# Substitutions in a nanobody against a RecG wedge domain-containing protein

The target is a RecG wedge domain-containing protein from Phormidium ambiguum IAM M-71.

Target sequence: MLGINHSDAKKLTELGLNTITDLLYYFPREHLSILRTRISEARTGEYVTIAGKIVNHVIFDCRKKPKLTLQKWIVRDKTGRITCTQFYNHSYYRSQQWRVEQYELYNPGAIVLVTGKVKQDK

Starting nanobody, numbered sequentially rather than by an antibody scheme: QVQLQESGGGLVQAGGSLRLSCVASGRVSGSNYTVWFRQAPGKERKFVAAIAGRRRFYAESVKGRFTISRDNAKNTVHLQMNSLKPEDTAVYYCHSYDEDTAEFYWGKGTQVTVSS

Computed backbone of the complex, before any changes:
Amino acid sequence: MLGINHSDAKKLTELGLNTITDLLYYFPREHLSILRTRISEARTGEYVTIAGKIVNHVIFDCRKKPKLTLQKWIVRDKTGRITCTQFYNHSYYRSQQWRVEQYELYNPGAIVLVTGKVKQDK
Amino acid sequence: QVQLQESGGGLVQAGGSLRLSCVASGRVSGSNYTVWFRQAPGKERKFVAAIAGRRRFYAESVKGRFTISRDNAKNTVHLQMNSLKPEDTAVYYCHSYDEDTAEFYWGKGTQVTVSS
């Protein structure tokens, strides 16, 4: 199973875009296809940018490392789905405010750009 | 395979209460991470509340009115919904993550309708 570690996800509304049509006009189609990698084409060891829809989202705290919090998304495009993971190494990320803001920002159905390094999970 | 089933939805007058349950069945191994989402017609699913270990998190729109809790012996997560408003009308979905299998699960949803 392939996944992305150290991802940097950006919701379209943070870029001033409100729909998928806005994304296409903001990035001409030729540049969008060059800038992004289809999920099925992602290869271990590459740094990629994918565009897709959030299917799942969870945030949880590592029991053995008290300041480590993990955030996981499953992102889907027309070619597949991939797990994206972000690591947070500070107790702030266990706070009510930050966690609620993340859940409210990254709802299932939101369209995001995710940049990160592809890793083999196993 | 974990299967999630929501129950407890229904029709209620504004100001009323409902208690939703999300029961996990099948082979469950450490699913301590459950999130409730709700979806009004024509809208995306929106975060309602989450329980992760002993920590509980609530969307601002439901804080003080809703309480999430877990019964580990029955693999059940509850959402107690008090002081219901018409804008709480939605299909409510439970969503969980099993850390041991690295798998996500959705329930099929339960309808909550709050009449004015």
């Amino acid at each position: 199973m392939l996944g992305i570690n150290h991802s940097d996800a950006k919701k379209l509304t943070e870029l001033g875009l409100n729909t998928i049509t806005d994304l296409l006009y903001y990035f001409p189609r030729e540049h969008l296809s060059i800038l992004r990698t289809r999920i099925s084409e992602a290869r271990t060891g590459e740094y990629v940018t994918i565009a897709g829809k959030i299917v799942n989202h969870v945030i949880f705290d590592c029991r053995k490392k008290p300041k480590l919090t993990l955030q996981k998304w499953i992102v889907r495009d027309k070619t597949g789905r991939i797990t994206c993971t972000q690591f947070y190494n500070h107790s702030y990320y266990r706070s009510q405010q930050w966690r609620v803001e993340q859940y409210e920002l990254y709802n299932p159905g939101a369209i995001v750009l995710v940049t990160g390094k592809v890793k083999q999970d196993k | 395979q974990v299967q999630l089933q929501e129950s407890g939805g229904g029709l209620v007058q504004a100001g009323g209460s409902l208690r939703l349950s999300c029961v996990a069945s099948g082979r469950v191994s450490g699913s301590n991470y459950t999130v409730w989402f709700r979806q009004a017609p024509g809208k995306e699913r929106k975060f309602v509340a989450a329980i992760a270990g002993r920590r509980r998190f609530y969307a601002e729109s439901v804080k003080g009115r809703f309480t999430i809790s877990r019964d580990n012996a029955k693999n059940t997560v509850h959402l107690q919904m008090n002081s219901l408003k018409p804008e709480d009308t939605a299909v409510y979905y439970c969503h969980s993550y099993d850390e041991d299998t690295a798998e996500f699960y959705w329930g099929k949803g339960t309808q909550v309708t709050v009449s004015s």

All structures and binding effects described here are predicted by computer, not measured in a laboratory.

## Tyr97→Ile and Phe104→Leu

Can aliphatic side chains replace two aromatics in the binder's CDR3? Tyr97 lies against target Val58, Phe60 and Lys72, and Phe104 against target Asn56, Val58 and Ile74.

The mutant is predicted to impair binding severely, so the starting design stays. Ile97 loses target Lys72, while Leu104 trades Asn56 for Lys72. Flat rings may cover these target strands better, though the two effects cannot be separated.

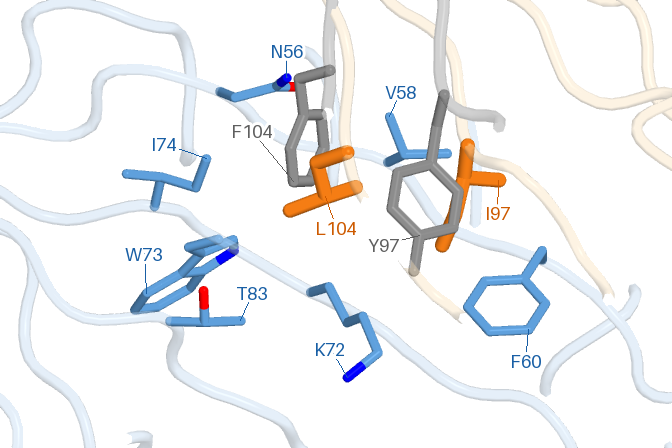
Phe104→Leu and Tyr97→Ile near target Val58, Phe60 and Ile74, with old side chains gray, new ones orange and target residues blue. Here and below, any dashes link polar atoms that lie close in one sampled model; only those that persist from model to model count as bonds in the text.

## Arg56→Gln and Phe57→Asn

What do neutral polar residues do in CDR2? Binder Arg56 grazes target Gln96, and Phe57 rests on Gln96 and Arg99 in a helical region.

Predicted affinity increases, and both substitutions are carried forward. Gln56 makes a backbone hydrogen bond with target Gln96; Asn57 also hydrogen-bonds to it and still touches Arg99. Removing a positive charge near the target's arginines may help, but neither substitution is tested alone.

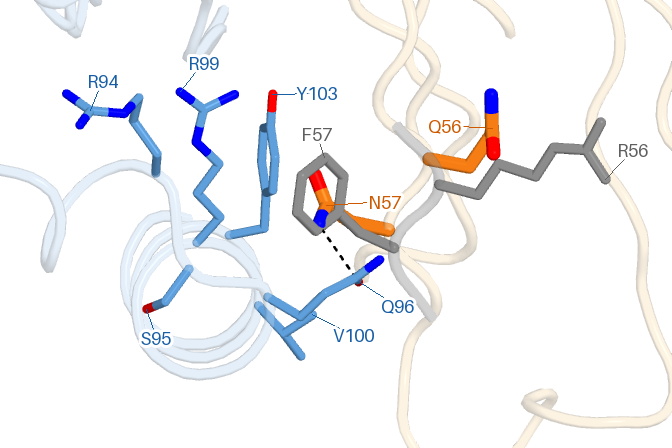
Phe57→Asn and Arg56→Gln beside target Arg94, Gln96 and Arg99.

## Tyr33→Phe, Tyr97→Glu, Glu99→Asp and Phe104→Tyr

How does the binder respond to changes around target Phe60? Tyr33 in CDR1 touches that ring, as do Tyr97 and Glu99, which also forms a salt bridge with target Arg63. Phe104 sits nearby on target Val58 and Ile74.

The mutant greatly underperforms in silico and is dropped. It has no reliable modelled placement, so its contacts cannot be read. One possible cause is the charge of Glu97 on a hydrophobic surface.

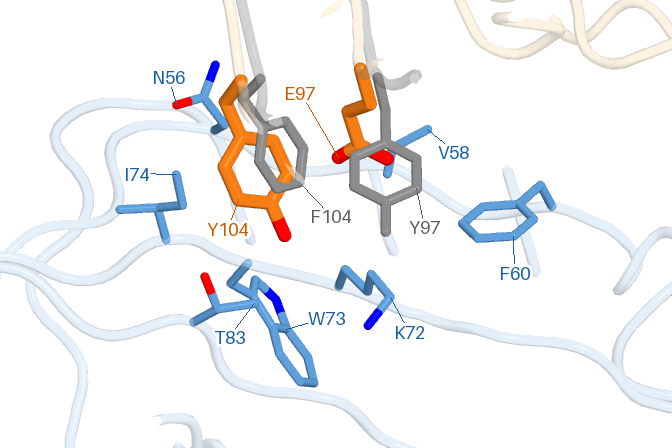
Phe104→Tyr and Tyr97→Glu laid onto the earlier design's pose, near target Val58, Phe60 and Lys72.

## Asn57→Asp and Tyr105→Gln

Does a negative charge suit the target's helical region? Binder Asn57 contacts target Gln96 and Arg99, while Tyr105 in CDR3 only brushes target Asn56.

The pair is predicted to be tolerated, without gain, and is not kept. Asp57 adds a salt bridge to target Arg99, and Gln105 has no lasting contact. An exposed salt bridge may barely repay the cost of displacing water.

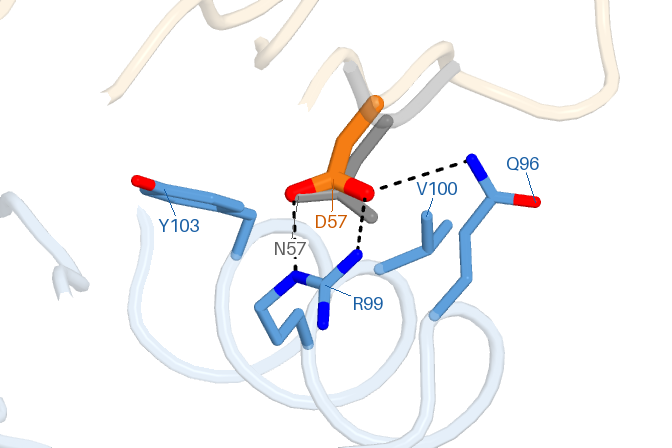
Asn57→Asp beside target Gln96, Arg99 and Val100.

## Tyr33→Pro

What happens when proline enters CDR1? Binder Tyr33 leans on target Phe60.

This substitution is predicted to improve binding and joins the best design so far. Pro33 still meets Phe60. Elsewhere, binder Val35 reaches target Val58 and framework Glu44 forms a salt bridge with target Lys53, though some other contacts disappear. The compact, rigid ring may let the binder seat more favorably.

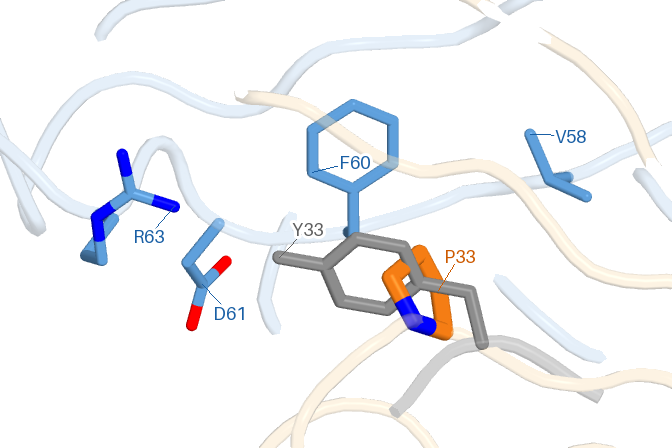
Tyr33→Pro near target Val58 and Phe60.

## Phe104→Tyr

How much does one hydroxyl group matter? Binder Phe104 now nestles among target Asn56, Lys72, Ile74 and Thr83.

Predicted affinity decreases, so Phe104 stays. Tyr104 keeps target Asn56 and Ile74 but loses Lys72 and Thr83, and the salt bridge from binder Glu44 goes too. The site probably accommodates a plain ring better than one with a polar tip.

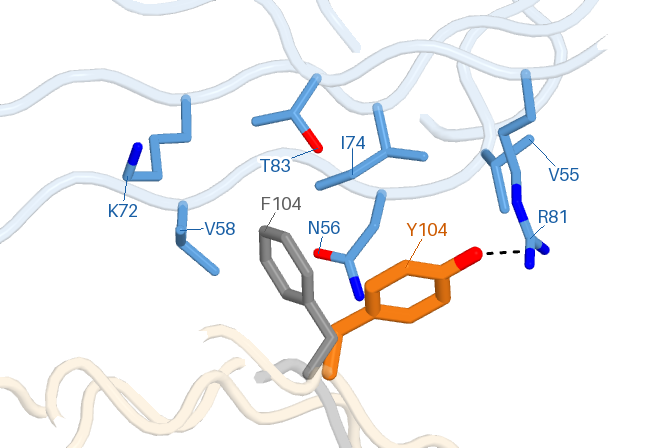
Phe104→Tyr among target Asn56, Lys72, Ile74 and Thr83.

## Thr34→Val and Asn57→Tyr

What follows from a nonpolar residue in CDR1 and a ring in CDR2? Binder Thr34 has no consistent target contact, and Asn57 now lies against target Arg99 and Val100.

Predicted binding is essentially unchanged, and neither substitution is kept here. Val34 stays off the target. Tyr57 hydrogen-bonds to target Arg99 and the Arg94 backbone, but binder Arg55 loses its salt bridge to target Asp61, so gains and losses may cancel.

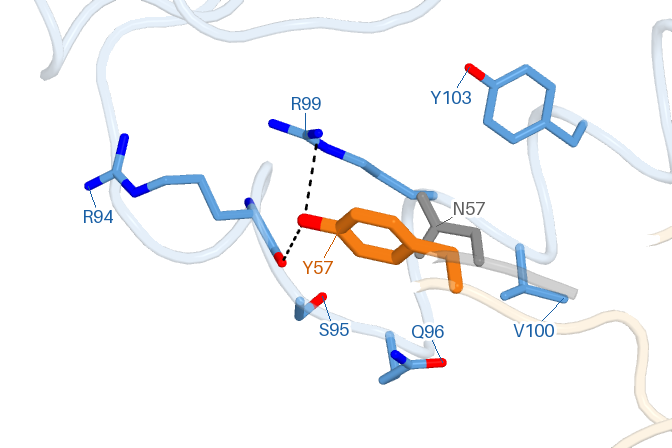
Asn57→Tyr beside target Arg94, Gln96 and Arg99.

## Arg55→Glu and Phe104→Lys

How does rearranging charge affect the interface? Binder Arg55 in CDR2 pairs with target Asp61 but sits near the positive Arg94 and Arg99. Phe104 occupies the site around target Ile74.

The mutant is predicted to be highly damaging and is discarded. The binder shifts, Glu55 faces the like charge of target Asp61, and Lys104 only skims target Asn56. Repulsion and the loss of hydrophobic cover could both contribute.

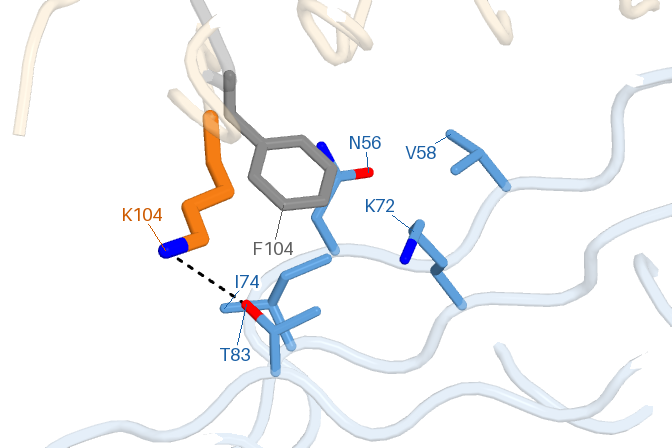
Phe104→Lys near target Asn56, Lys72 and Ile74.

## Val28→Ile and Asn57→Tyr

Does tyrosine at 57 behave differently with another CDR1 partner? Binder Val28 stays clear of the target, while Asn57 touches target Arg99 and Val100.

The mutant performs about equally in silico, leaving the best design so far in place. Ile28 finds no partner, and Tyr57 repeats its hydrogen bonds, again at the apparent expense of the salt bridge from binder Arg55.

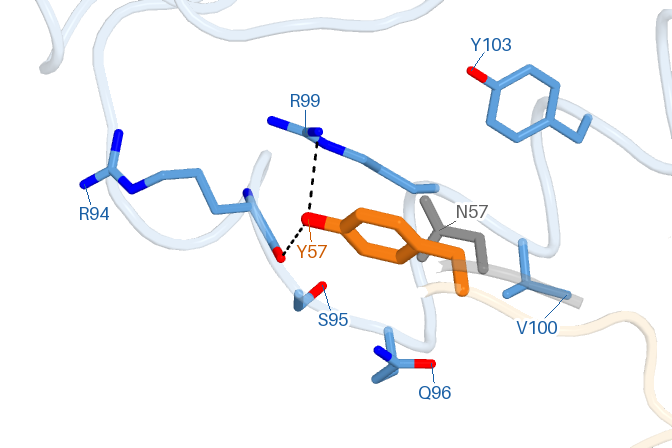
Asn57→Tyr near target Arg94, Arg99 and Val100.

## Gln56→Thr and Asn57→Ser

What do small hydroxyl side chains do in CDR2? Binder Gln56 has a backbone hydrogen bond with target Gln96, and Asn57 meets target Arg99 and Val100.

Both are predicted to be tolerated together, but bring no advantage and are left behind. Thr56 preserves the hydrogen bond, while Ser57 makes only glancing contact with the helical region. Close packing at 57 seems dispensable.

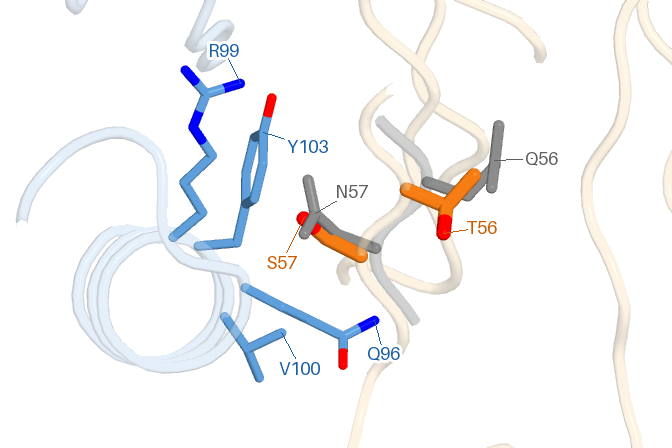
Asn57→Ser and Gln56→Thr beside target Gln96, Arg99 and Val100.

## Asn32→Leu, Thr34→Val, Asn57→Tyr and Ser96→Thr

What happens when all three CDRs change together? Binder Asn32 and Thr34 in CDR1 and Ser96 in CDR3 lack stable target contacts; Asn57 touches target Arg99 and Val100.

The combination is predicted to be advantageous and becomes the best design so far. Tyr57 hydrogen-bonds as before, Thr96 grazes target Val58, and binder Phe104 extends to target Val58 and Trp73. Leu32 and Val34 stay off the target. Since Val34 with Tyr57 was neutral earlier, Leu32 or Thr96 may contribute, perhaps by shaping the loops.

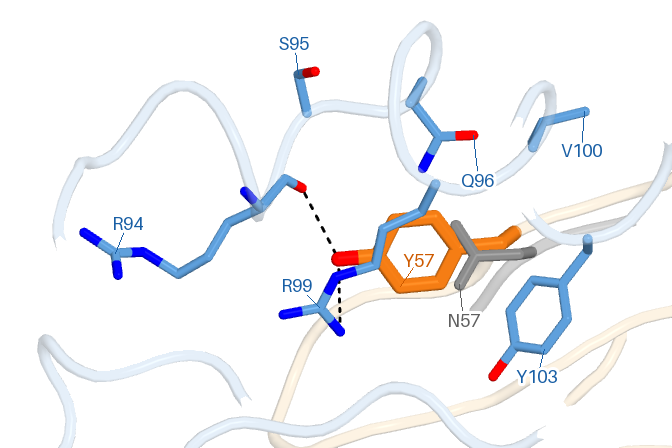
Asn57→Tyr among target Arg94, Gln96, Arg99 and Val100.

## Pro33→Gly and Ala50→Phe

Can bulk move from CDR1 to CDR2? Binder Pro33 now touches target Val58 and Phe60, and Ala50 sits against target Tyr103.

Predicted affinity decreases sharply, and the mutant is set aside. Gly33 loses its contacts, Phe50 still meets only target Tyr103, and binder Gln56 loses its backbone hydrogen bond. Glycine may loosen the loop, and the larger ring may hold the surfaces apart.

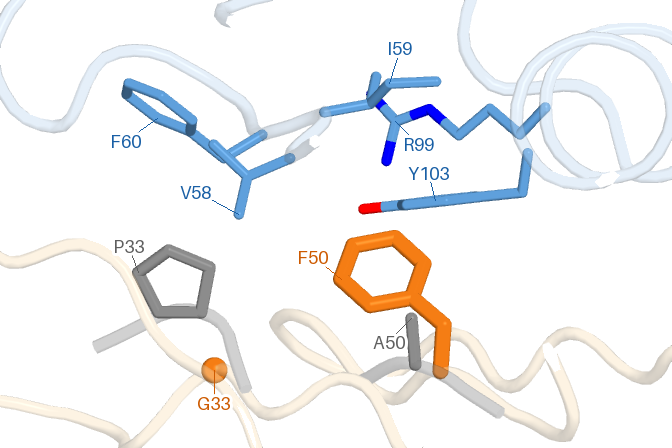
Ala50→Phe and Pro33→Gly near target Val58, Phe60 and Tyr103.

## Tyr58→Phe, Thr96→Val, Asp100→Glu and Phe104→Lys

What do three conservative substitutions do alongside a lysine? Binder Tyr58 in CDR2 brushes target Gln96 and Val100, and Thr96 brushes Val58. Asp100 in CDR3 forms a salt bridge with target Arg63, while Phe104 fills its site around target Ile74.

This mutant underperforms in silico by a wide margin and is not kept. The binder repositions, Phe58 and Val96 touch only lightly, and Glu100 and Lys104 disengage. Losing the ring at 104 is a plausible cause, though not an isolated one.

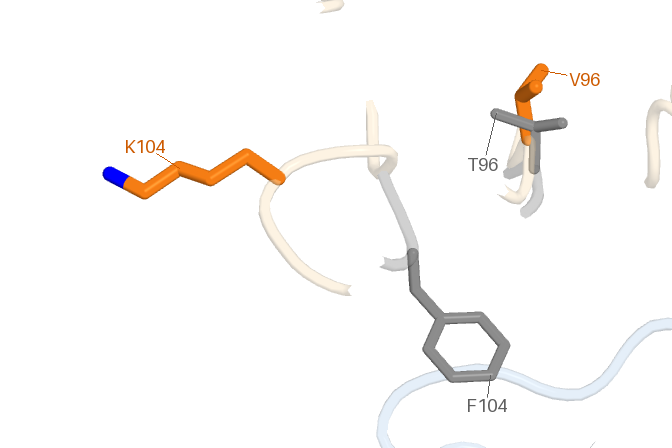
Phe104→Lys and Thr96→Val, with the old binder laid onto the new pose and no target residue close enough to draw.

## Ser29→Arg

Does a long, positive side chain matter at the rim? Binder Ser29 in CDR1 has only a faint contact with target Arg63.

Predicted affinity holds steady, and Ser29 is retained. Arg29 touches target Arg63 just as faintly, probably because it can turn toward water.

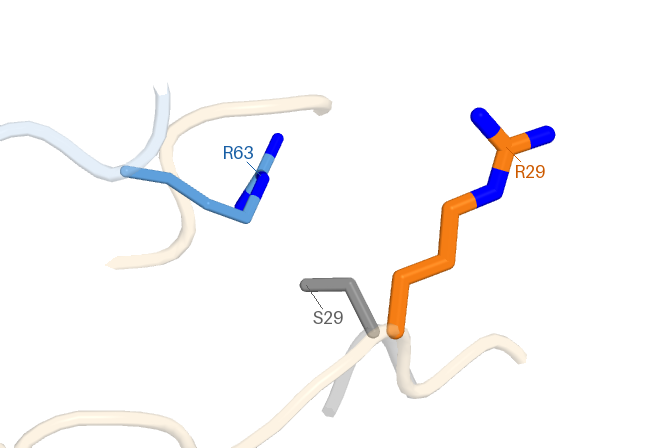
Ser29→Arg near target Arg63.

## Ser29→Gly, Arg55→Ala, Glu99→Ser and Phe104→Tyr

What follows when three side chains shrink and a ring gains a hydroxyl? Binder Ser29 skims target Arg63, and Arg55 lies against target Arg94. Glu99 contacts target Phe60, Cys62 and Arg63, hydrogen-bonding to the Arg63 backbone. Phe104 spans target Asn56, Val58, Lys72, Trp73, Ile74 and Thr83.

The set is predicted to impair binding and is dropped. Gly29, Ala55 and Ser99 all lose touch, Tyr104 gives up target Trp73 and Thr83, and binder Asp100 loses its salt bridge. Tyr104 was unfavorable alone, so the others' share is unclear.

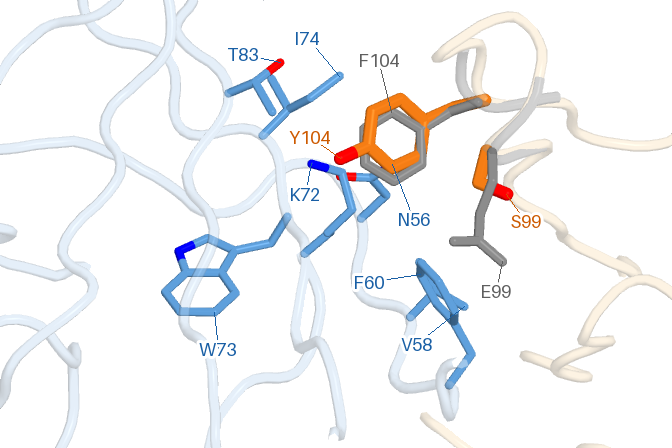
Phe104→Tyr and Glu99→Ser near target Phe60, Trp73, Ile74 and Thr83.

## Ala50→Leu, Ala52→Val, Asp100→Gln and Phe104→Val

How does the binder fare with a bulkier CDR2 and a smaller, less acidic CDR3? Binder Ala50 meets target Tyr103, and Ala52 grazes target Ile59, Phe60 and Arg99. Asp100 pairs with target Arg63, and Phe104 covers the Ile74 site.

A large loss of affinity is predicted, so none is carried forward. Leu50 adds target Arg99 and Val52 remains marginal, but Gln100 loses the salt bridge and Val104 reaches only target Asn56. Binder Pro33 and Val35 also leave target Val58, suggesting a looser fit across the strands.

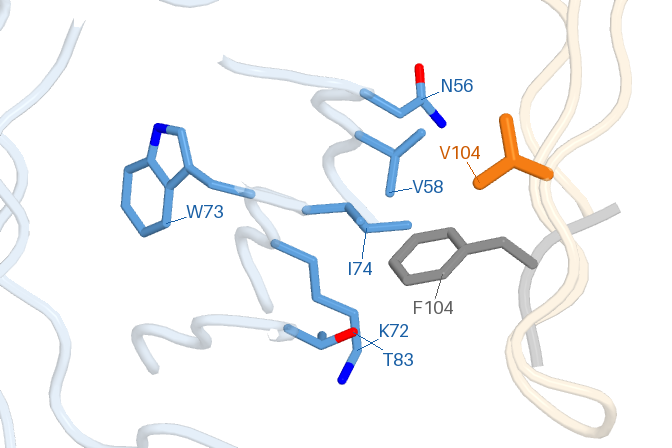
Phe104→Val near target Asn56, Val58 and Ile74.

## Gly30→Ser, Ser31→Asp, Gln56→Thr and Tyr57→Phe

What is the effect of removing the hydroxyl at 57 while varying nearby loops? Binder Gly30 and Ser31 in CDR1 have no persistent contacts. Gln56 hydrogen-bonds with target Gln96, and Tyr57 with target Arg94 and Arg99.

The mutant is predicted to be tolerated but no better, and is not adopted. Ser30 and Asp31 stay off the target, and Thr56 keeps the backbone bond. Phe57 retains the packing without the hydrogen bonds, while binder Arg55 regains target Asp61, which may compensate.

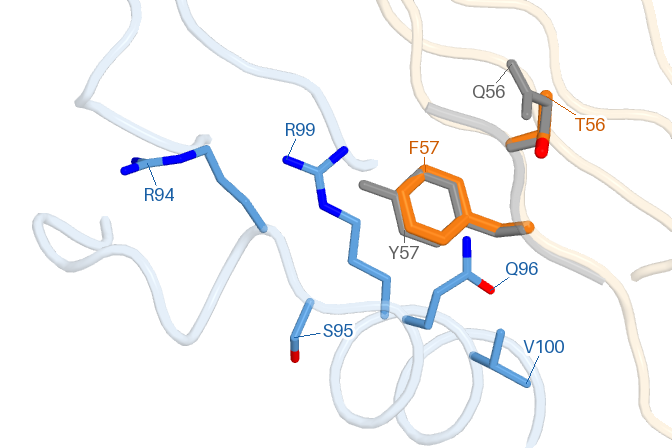
Tyr57→Phe and Gln56→Thr beside target Arg94, Gln96 and Arg99.

## Val35→Leu, Tyr97→Asn, Glu99→Asp and Phe104→Ala

Can a larger CDR1 residue accompany a trimmed CDR3? Binder Val35 bridges target Val58 and Tyr103. Tyr97 and Glu99 flank target Phe60, and Phe104 covers target Ile74 and its neighbors.

Predicted affinity decreases, and the best design so far stands. The binder settles differently: Leu35 loses target Val58, Asn97 loses Lys72, Asp99 disengages and Ala104 retains only Asn56. The shorter CDR3 side chains probably leave the strands poorly covered.

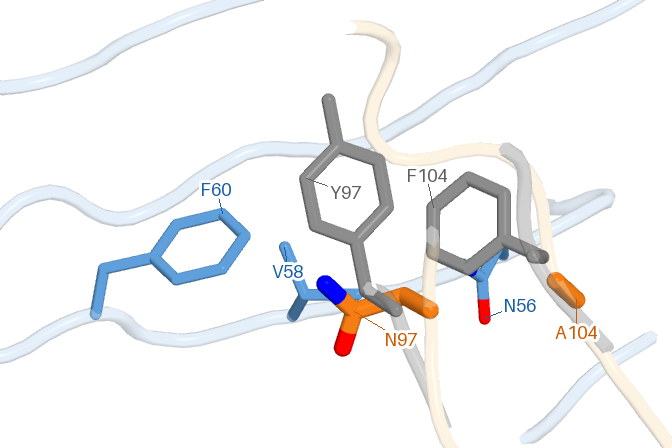
Phe104→Ala and Tyr97→Asn near target Asn56, Val58 and Phe60, with the old binder laid onto the new pose.

## Tyr97→His

Can a smaller ring serve at 97? Binder Tyr97 rests against target Val58, Phe60 and Lys72.

Predicted binding scarcely changes, and Tyr97 stays. His97 keeps the same partners, although binder Phe104 loses target Trp73. A flat ring may matter more here than the tyrosine hydroxyl.

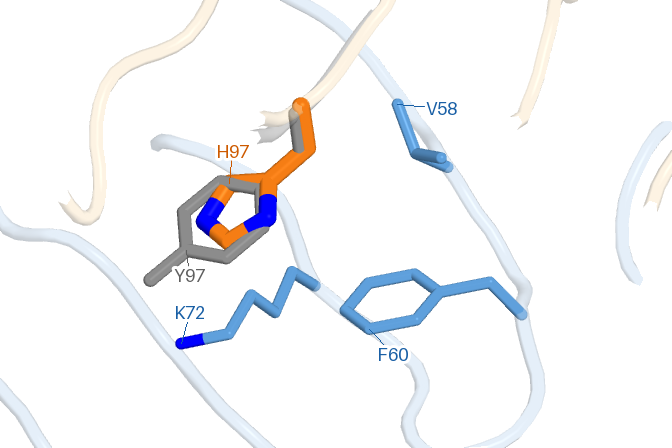
Tyr97→His against target Val58, Phe60 and Lys72.

## The resulting design

The best design overall carries Asn32→Leu, Tyr33→Pro, Thr34→Val, Arg56→Gln, Phe57→Tyr and Ser96→Thr. It greatly outperforms the starting nanobody in silico, and its interface is modelled with confidence.

Final sequence: QVQLQESGGGLVQAGGSLRLSCVASGRVSGSLPVVWFRQAPGKERKFVAAIAGRRQYYAESVKGRFTISRDNAKNTVHLQMNSLKPEDTAVYYCHTYDEDTAEFYWGKGTQVTVSS

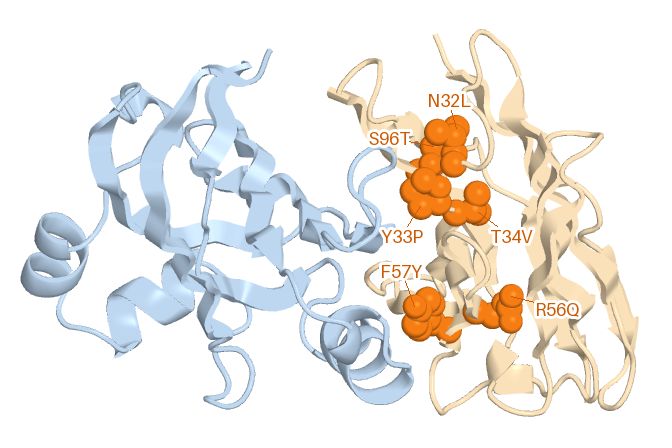
The whole final complex, with the target pale blue, the binder pale orange and side chains that differ from the start as orange spheres.

## What this target wants from a binder

The predictions favor close, largely hydrophobic cover of the target strands bearing Val58, Phe60 and Ile74. At binder position 104 they favor phenylalanine: even tyrosine is worse alone, and every mutant replacing it underperforms. Position 97 suits a flat ring, tyrosine or histidine, and position 33 favors proline over tyrosine.

Around this core, the predictions support keeping binder Val35 and Ala50 against target Tyr103, and Glu99 and Asp100 by target Arg63, though these were changed only in combinations. Framework contacts complete the modelled interface, notably binder Glu44 with target Lys53, Phe37 with target Pro108, and Phe47 with target Tyr103.

The target's helical region around Gln96 and Arg99 appears more permissive. Neutral glutamine or threonine suits binder position 56, while 57 accepts aromatic or small polar residues, and extra hydrogen bonds or salt bridges there bring no clear predicted gain. The substitutions to avoid, by these predictions, are those that shrink or add charge to the side chains covering the strands and, less certainly, those that enlarge Ala50 or break the contacts with target Arg63.